# Mutations in a nanobody designed against a DUF7718 domain-containing protein

The target is a DUF7718 domain-containing protein from unclassified Deltaproteobacteria.

Target sequence: MGFTVQLEVWHDAKWNPIVRYDGSHGFPHKDVFRRNGESRKEPLKMSFKEALVFADKDIRDRWEIYLQRFLRGDWP

Starting nanobody, numbered sequentially along the chain: EVQLQASGGGLVQAGGSLRLSCAASGSIFSTYTMAWYRQSPGKERELVAKSIRSLAIRADSVKGRFTISNDAAKNTVDLQMNSLKPEDTAVYYCNADRASSLGLRPSEGDVWGQGTQVTVSS

Computed backbone of the complex, before any changes:
Amino acid sequence: MGFTVQLEVWHDAKWNPIVRYDGSHGFPHKDVFRRNGESRKEPLKMSFKEALVFADKDIRDRWEIYLQRFLRGDWP
Amino acid sequence: EVQLQASGGGLVQAGGSLRLSCAASGSIFSTYTMAWYRQSPGKERELVAKSIRSLAIRADSVKGRFTISNDAAKNTVDLQMNSLKPEDTAVYYCNADRASSLGLRPSEGDVWGQGTQVTVSS
Repeated sequence: MGFTVQLEVWHDAKWNPIVRYDGSHGFPHKDVFRRNGESRKEPLKMSFKEALVFADKDIRDRWEIYLQRFLRGDWP
Repeated sequence: EVQLQASGGGLVQAGGSLRLSCAASGSIFSTYTMAWYRQSPGKERELVAKSIRSLAIRADSVKGRFTISNDAAKNTVDLQMNSLKPEDTAVYYCNADRASSLGLRPSEGDVWGQGTQVTVSS
């Protein structure tokens, strides 16, 4: 069974995605977003269950770094 | 310590809206990560949305239909639920995380409000 969760920031009067973890179909992956609207997909070489555990830890450990990079226009 | 009072639950027809409100007895806005979780019968409690200041995490199943908002002046965290579906039927719990964690699961020592029942009829 799949999952999708998304880290967002309220900036420029809208909610902006920063990272998304998708284990709902196909293969587990992490999407990353730049402030300019570009995005890219990073495959997660693991099972769907492992991907959920990874997403939880990745968010807990790295959300501040992702936010800082996003706000200055860099890839998270 | 912080105490949480959840309100706003009830019975609503599919397609309807509800606004859940969580009032806190202490200063919570910039110090705690505030969250709403829900639990359906026979299932584990799941994250609906989590927020601190201008950041939020949102579960896909409610993406676009539910909006979390924190209000430091009112000392509240609300969950606006639109386009409700029968599968949204659950007990909804307000949560405050002292560690300011943005993880998907509750932390040890979190503060919980009483649950408020939301029932969506077809």

All structures and binding effects described here are computational predictions, not measurements.

## CDR2 and CDR3 near target Arg60 and Trp63

In step 1, the CDR3 mutation p.Ser101Pro leaves predicted affinity about the same. Binder Ser101 only grazes target Arg60, and proline makes no lasting contact, so little appears to be lost or gained. The starting design remains the baseline, on which each mutation is made and against which it is judged.

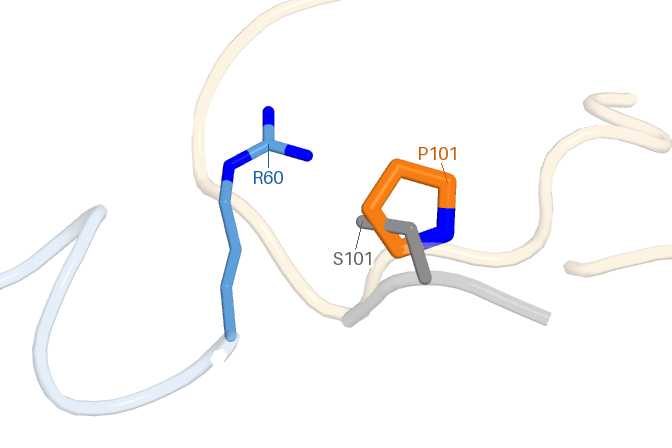
The p.Ser101Pro site beside target Arg60, with the old side chain in gray, the new one in orange and the target in blue. In every panel, a dashed line is a polar contact in that particular model; the discussion ignores those that don't recur across predictions.

Step 2, p.Leu55Arg in CDR2, is expected to reduce affinity greatly. Binder Leu55 rests against target Val9, Trp63 and Leu67, a nonpolar patch where strand meets helix. The arginine variant cannot be placed reliably on the target, plausibly because burying a charge among these side chains is costly.

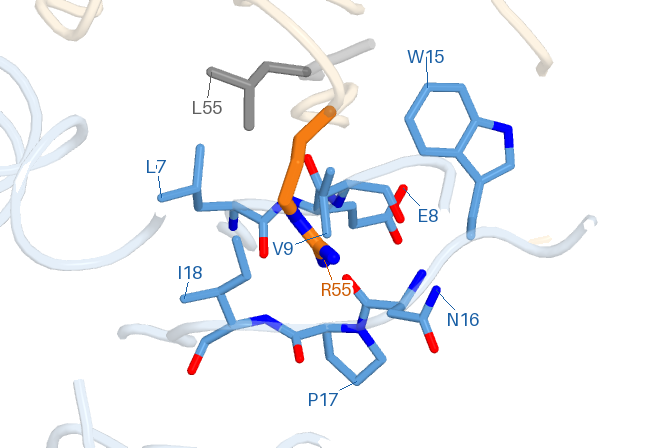
The p.Leu55Arg variant overlaid on the baseline pose, with target residues including Leu7, Val9, Trp15 and Ile18.

With p.Leu102Thr in CDR3, step 3 is predicted to bind worse. Binder Leu102 lies against the indole ring of target Trp63. Threonine is shorter and more polar and probably covers the ring less well, although its contacts are uncertain.

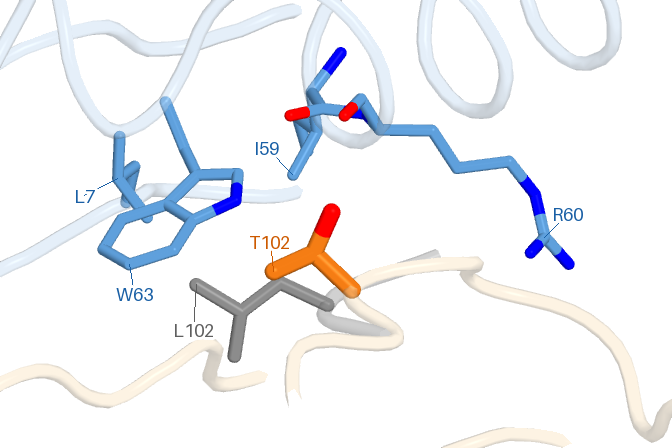
The p.Leu102Thr site with target Leu7, Ile59, Arg60 and Trp63.

Step 4 introduces p.Leu55Trp, and the modelled interaction gets weaker. No well-defined arrangement replaces the leucine's packing against target Val9, Trp63 and Leu67. Hydrophobicity alone seems insufficient here, since a broad, rigid indole may not fit where an aliphatic chain does.

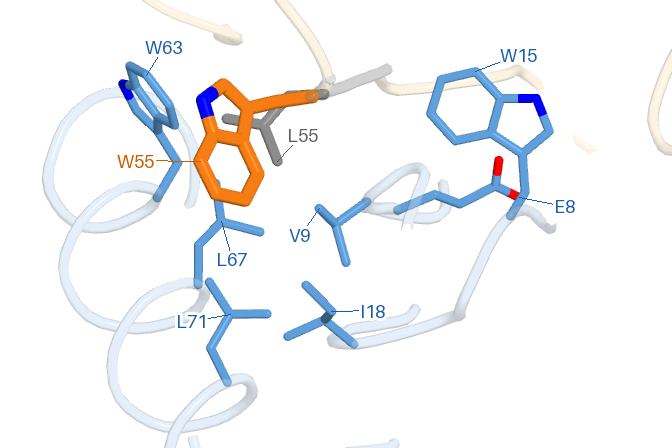
The p.Leu55Trp site with target residues including Val9, Ile18, Trp63 and Leu67.

## CDR2 along the target strand

Step 5 tests p.Ala56Phe, and predicted affinity falls sharply. Binder Ala56 forms a backbone-to-backbone hydrogen bond with target Glu8, while its methyl group sits against target Trp15. The variant has no dependable binding geometry. Backbone pairing holds two chains close together, so a phenyl ring may crowd the tryptophan and disturb that pairing.

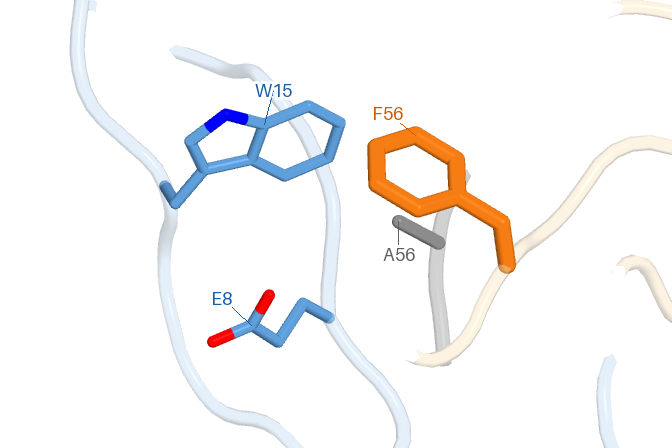
The p.Ala56Phe site between target Glu8 and Trp15.

In step 6, p.Arg58Tyr is expected to hurt binding severely. Binder Arg58 pairs its backbone with that of target Gln6 and forms a salt bridge with target Glu8. Tyrosine could in principle keep the backbone bond, but it lacks the positive charge. Loss of the salt bridge is a likely cause, though the variant's placement is unresolved.

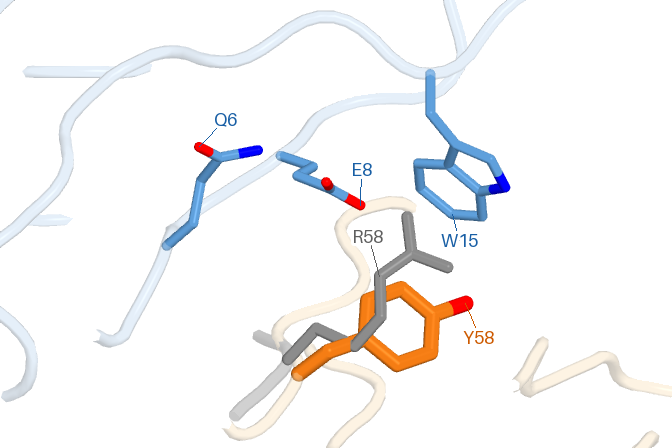
The p.Arg58Tyr variant superimposed on the baseline pose, with target Gln6, Glu8 and Trp15.

Step 7 combines p.Leu55Met with p.Arg58Tyr and is predicted to bind much worse. Neither new side chain can be assigned reliable contacts. Methionine preserves the nonpolar character facing target Val9, Trp63 and Leu67, whereas tyrosine again removes the charge that pairs with target Glu8. Because the tyrosine alone produces a large predicted loss, this step says little about methionine.

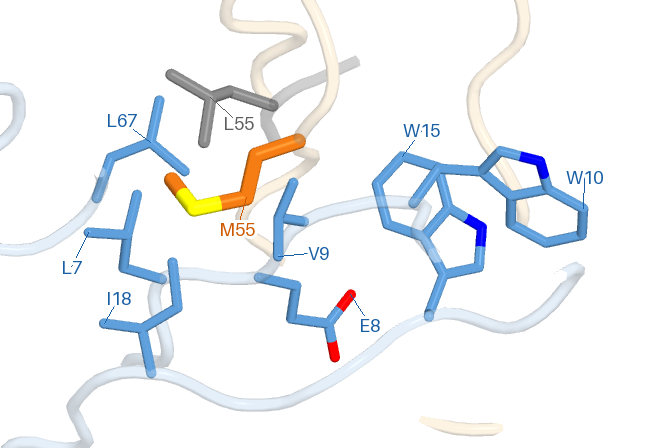
The p.Leu55Met site of the double variant, overlaid on the baseline pose, with target residues including Val9, Ile18 and Leu67.

## CDR3 between target Val5 and Asp56

With p.Leu104Lys in step 8, the modelled interaction gets far weaker. Binder Leu104 lies against target Val5 on the strand and target Asp56 on the helix, and its backbone hydrogen-bonds to that aspartate. Lysine might seem a good partner for the acid, yet no convincing complex emerges. The side chain probably occupies a mostly nonpolar space that accommodates a charge poorly.

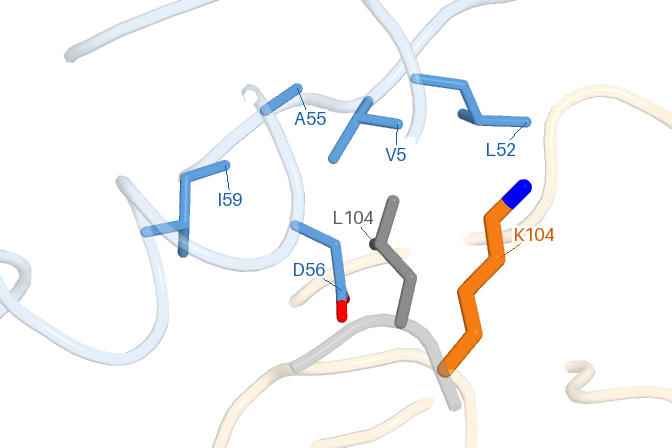
The p.Leu104Lys site with target Val5, Leu52, Ala55, Asp56 and Ile59.

Step 9 pairs p.Ser54Asn in CDR2 with p.Leu104His in CDR3, and predicted affinity falls. Binder Ser54 bonds backbone to backbone with target Trp10, an interaction that asparagine could also offer. Histidine is more polar than leucine and may be a poorer neighbor for target Val5. The variant's contacts are uncertain, however, and the loss cannot be assigned to either mutation.

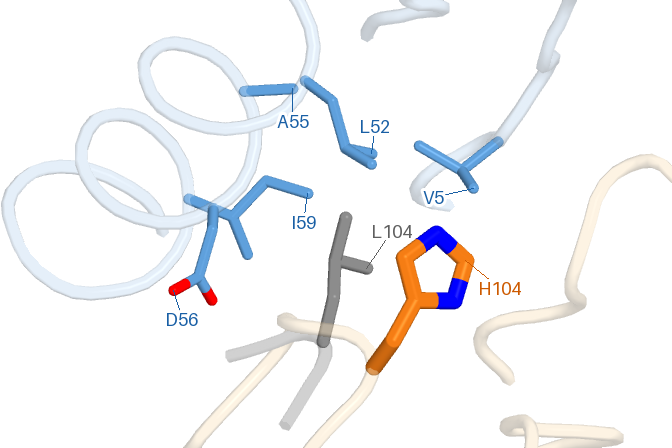
The p.Leu104His site of the double variant, laid over the baseline pose, with target Val5, Leu52, Ala55, Asp56 and Ile59.

The mutation in step 10, p.Leu104Asp, is expected to reduce affinity greatly. No trustworthy binding mode is found, but aspartate would remove most of the nonpolar surface facing target Val5 and put a negative charge near target Asp56. Together with the lysine result, this suggests that the site disfavors charge of either sign. The baseline is still the starting design.

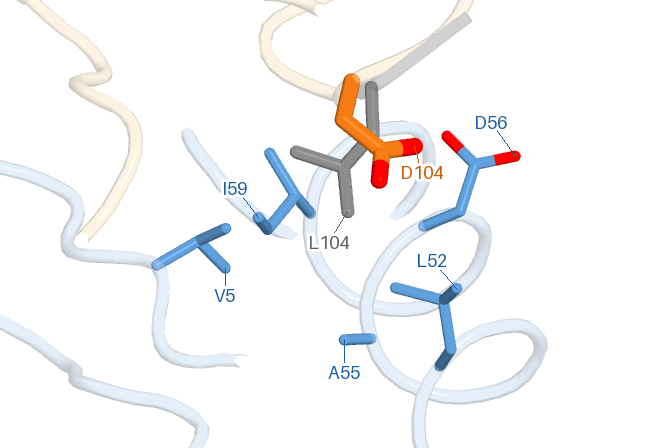
The p.Leu104Asp variant overlaid on the baseline pose, with target Val5, Leu52, Ala55, Asp56 and Ile59.

## Both loops across the strand and helical surfaces

Step 11 combines p.Leu55Met with p.Pro106Glu and is predicted to bind better. Binder Met55 keeps the contacts with target Val9, Trp63 and Leu67 and also reaches target Leu7, Glu8 and Ile18. Its flexible, unbranched chain may follow this surface more closely than leucine or tryptophan can.

Binder position 106, in CDR3, has no persistent target contact as either proline or glutamate. Nearby, however, binder Leu104 gains packing against target Ala55 and Ile59, and binder Arg105 against target Asp56, so replacing the proline may let the loop settle differently. Either mutation or both could be responsible, and both are carried forward as the new baseline.

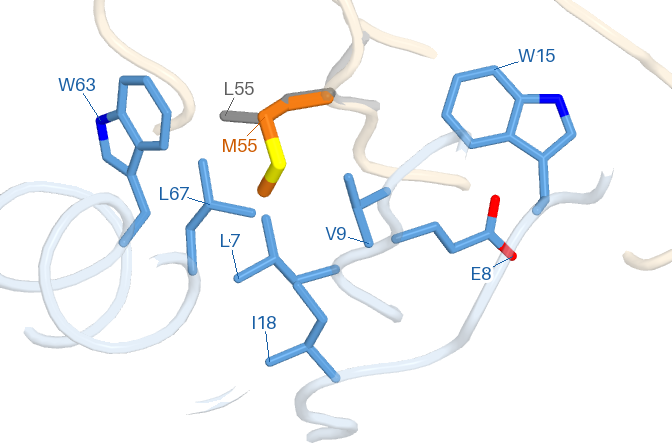
The p.Leu55Met site with target Leu7, Glu8, Val9, Trp15, Ile18, Trp63 and Leu67.

Step 12 applies p.Ser101Pro to this baseline, and predicted affinity falls steeply. Binder Ser101 again makes only marginal contact with target Arg60, and the variant has no clear position on the target, so the contacts do not explain the drop. Proline's backbone restriction may conflict with the altered loop. The contrast with step 1 shows that a mutation's predicted effect can depend on the rest of the sequence.

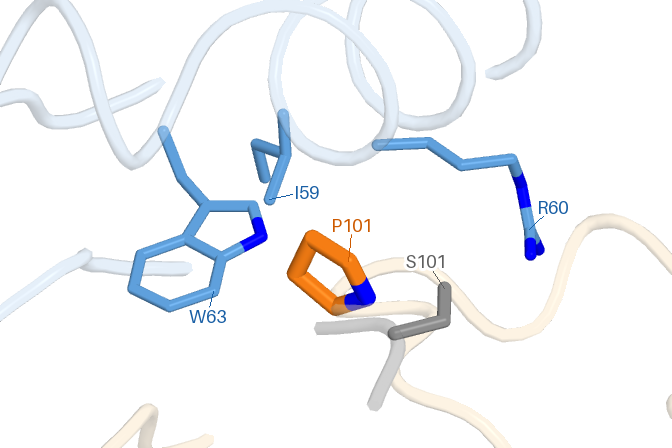
The p.Ser101Pro variant superimposed on the baseline pose, with target Ile59, Arg60 and Trp63.

In step 13, p.Arg58Ser and p.Arg105Tyr together are expected to hurt binding greatly. Binder Arg58 forms a salt bridge with target Glu8. Binder Arg105 lies against target Asp56 and forms a salt bridge with it, while also sitting near the like charge of target Arg60. Losing both bridges plausibly outweighs any relief of repulsion, but the new contacts are undetermined and the two effects cannot be separated.

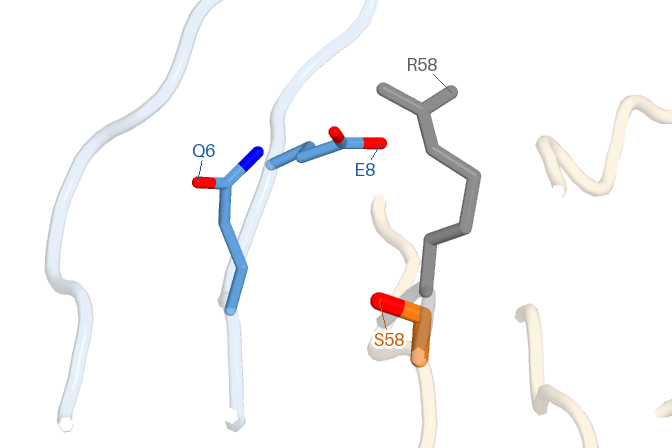
The p.Arg58Ser site with target Gln6 and Glu8.

Step 14 introduces p.Ala56Val, and the modelled interaction becomes much weaker. The alanine pairs with the backbone of target Glu8 and touches target Trp15, whereas the valine variant adopts no reliable orientation. Valine generally suits strands, so this result, alongside that for phenylalanine, points to a shortage of room. The baseline remains the design from step 11.

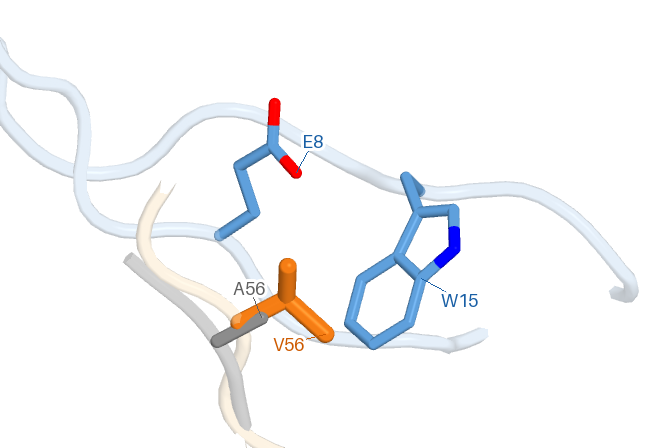
The p.Ala56Val variant laid over the baseline pose, with target Glu8 and Trp15.

## CDR3 and the target's helical face

Step 15, p.Leu104Phe, is expected to enhance affinity. Binder Phe104 retains the packing against target Val5, Ala55, Asp56 and Ile59, keeps the backbone hydrogen bond to Asp56, and extends to target Leu52. A larger nonpolar side chain appears to fill the space between strand and helix more fully.

Other contacts shift as well. Binder Ile57 moves from target Leu7 to Val5. Binder Arg105 gains packing against target Leu52 and Val53, losing both its salt bridge with target Asp56 and its proximity to target Arg60. The mutation joins the baseline.

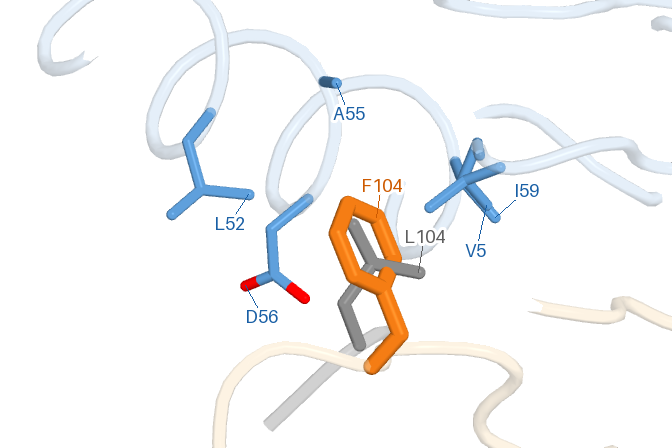
The p.Leu104Phe site with target Val5, Leu52, Ala55, Asp56 and Ile59.

With p.Asp97Ser in step 16, predicted affinity rises sharply. Binder position 97 lies at the start of CDR3 and has no sustained contact with the target before or after the change. Further along the loop, binder Leu102 gains packing against target Leu7, and binder Ser101 gains packing against target Arg60 while losing a hydrogen bond to it. The salt bridge from binder Glu108 to target Arg60 disappears, as does the contact of binder Arg105 with target Val53.

These exchanges do not readily explain so large a gain. The effect is presumably indirect, with a small neutral residue perhaps letting CDR3 adopt a more suitable shape. This mutation is also kept.

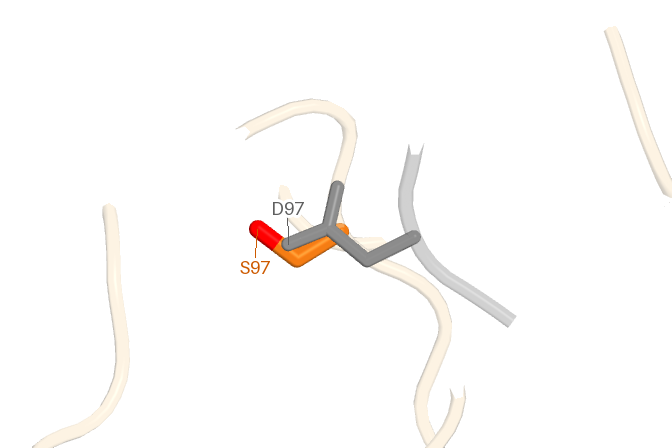
The p.Asp97Ser site, with no target residue near enough to be drawn.

## The interface as a whole

The best design overall carries p.Leu55Met, p.Asp97Ser, p.Leu104Phe and p.Pro106Glu. It is predicted to bind far better than the starting nanobody, and its interface is modelled with confidence.

Final sequence: EVQLQASGGGLVQAGGSLRLSCAASGSIFSTYTMAWYRQSPGKERELVAKSIRSMAIRADSVKGRFTISNDAAKNTVDLQMNSLKPEDTAVYYCNASRASSLGFRESEGDVWGQGTQVTVSS

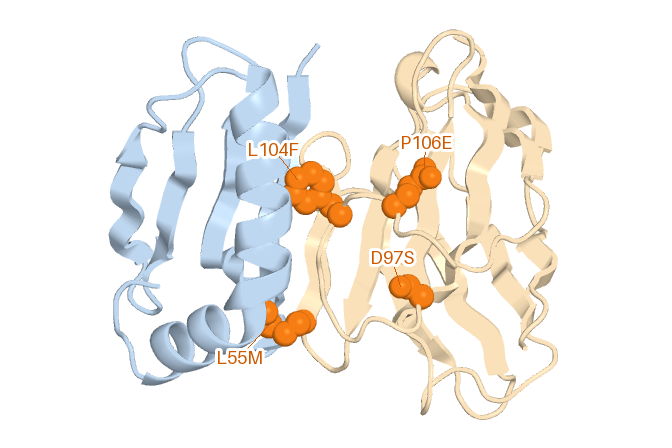
The whole final complex, with the target in pale blue, the binder in pale orange and the mutated side chains as orange spheres.

The predictions favor a binder that pairs its backbone with the target strand and covers the nonpolar surface between that strand and the helical residues. Binder Ser54, Ala56, Arg58 and framework Asp60 supply the pairing, with target Trp10, Glu8, Gln6 and Thr4, respectively. Along this stretch, binder position 56 does best with a small side chain beside target Trp15, and position 58 with arginine opposite target Glu8.

Binder positions 55, 57, 102 and 104 provide much of the nonpolar packing. The models favor leucine or methionine at 55, against target Val9, Trp63 and Leu67, and leucine over threonine at 102, beside target Trp63. At 104, phenylalanine is the best residue tried, and in the final complex it touches target Phe3, Val5, Leu52, Ala55, Asp56 and Ile59. Binder Ile57 lies against target Val5 and Ile59, with alternatives untested. Away from direct contact, serine is strongly preferred to aspartate at binder position 97, while Glu106 is supported only in combination with Met55.

On the binder, the predictions argue against enlarging Ala56, removing the charge of Arg58, placing arginine or tryptophan at 55, and introducing either charge at 104. Proline at 101 is also best avoided, since it brings no predicted gain in the starting design and a large predicted loss once Met55 and Glu106 are present.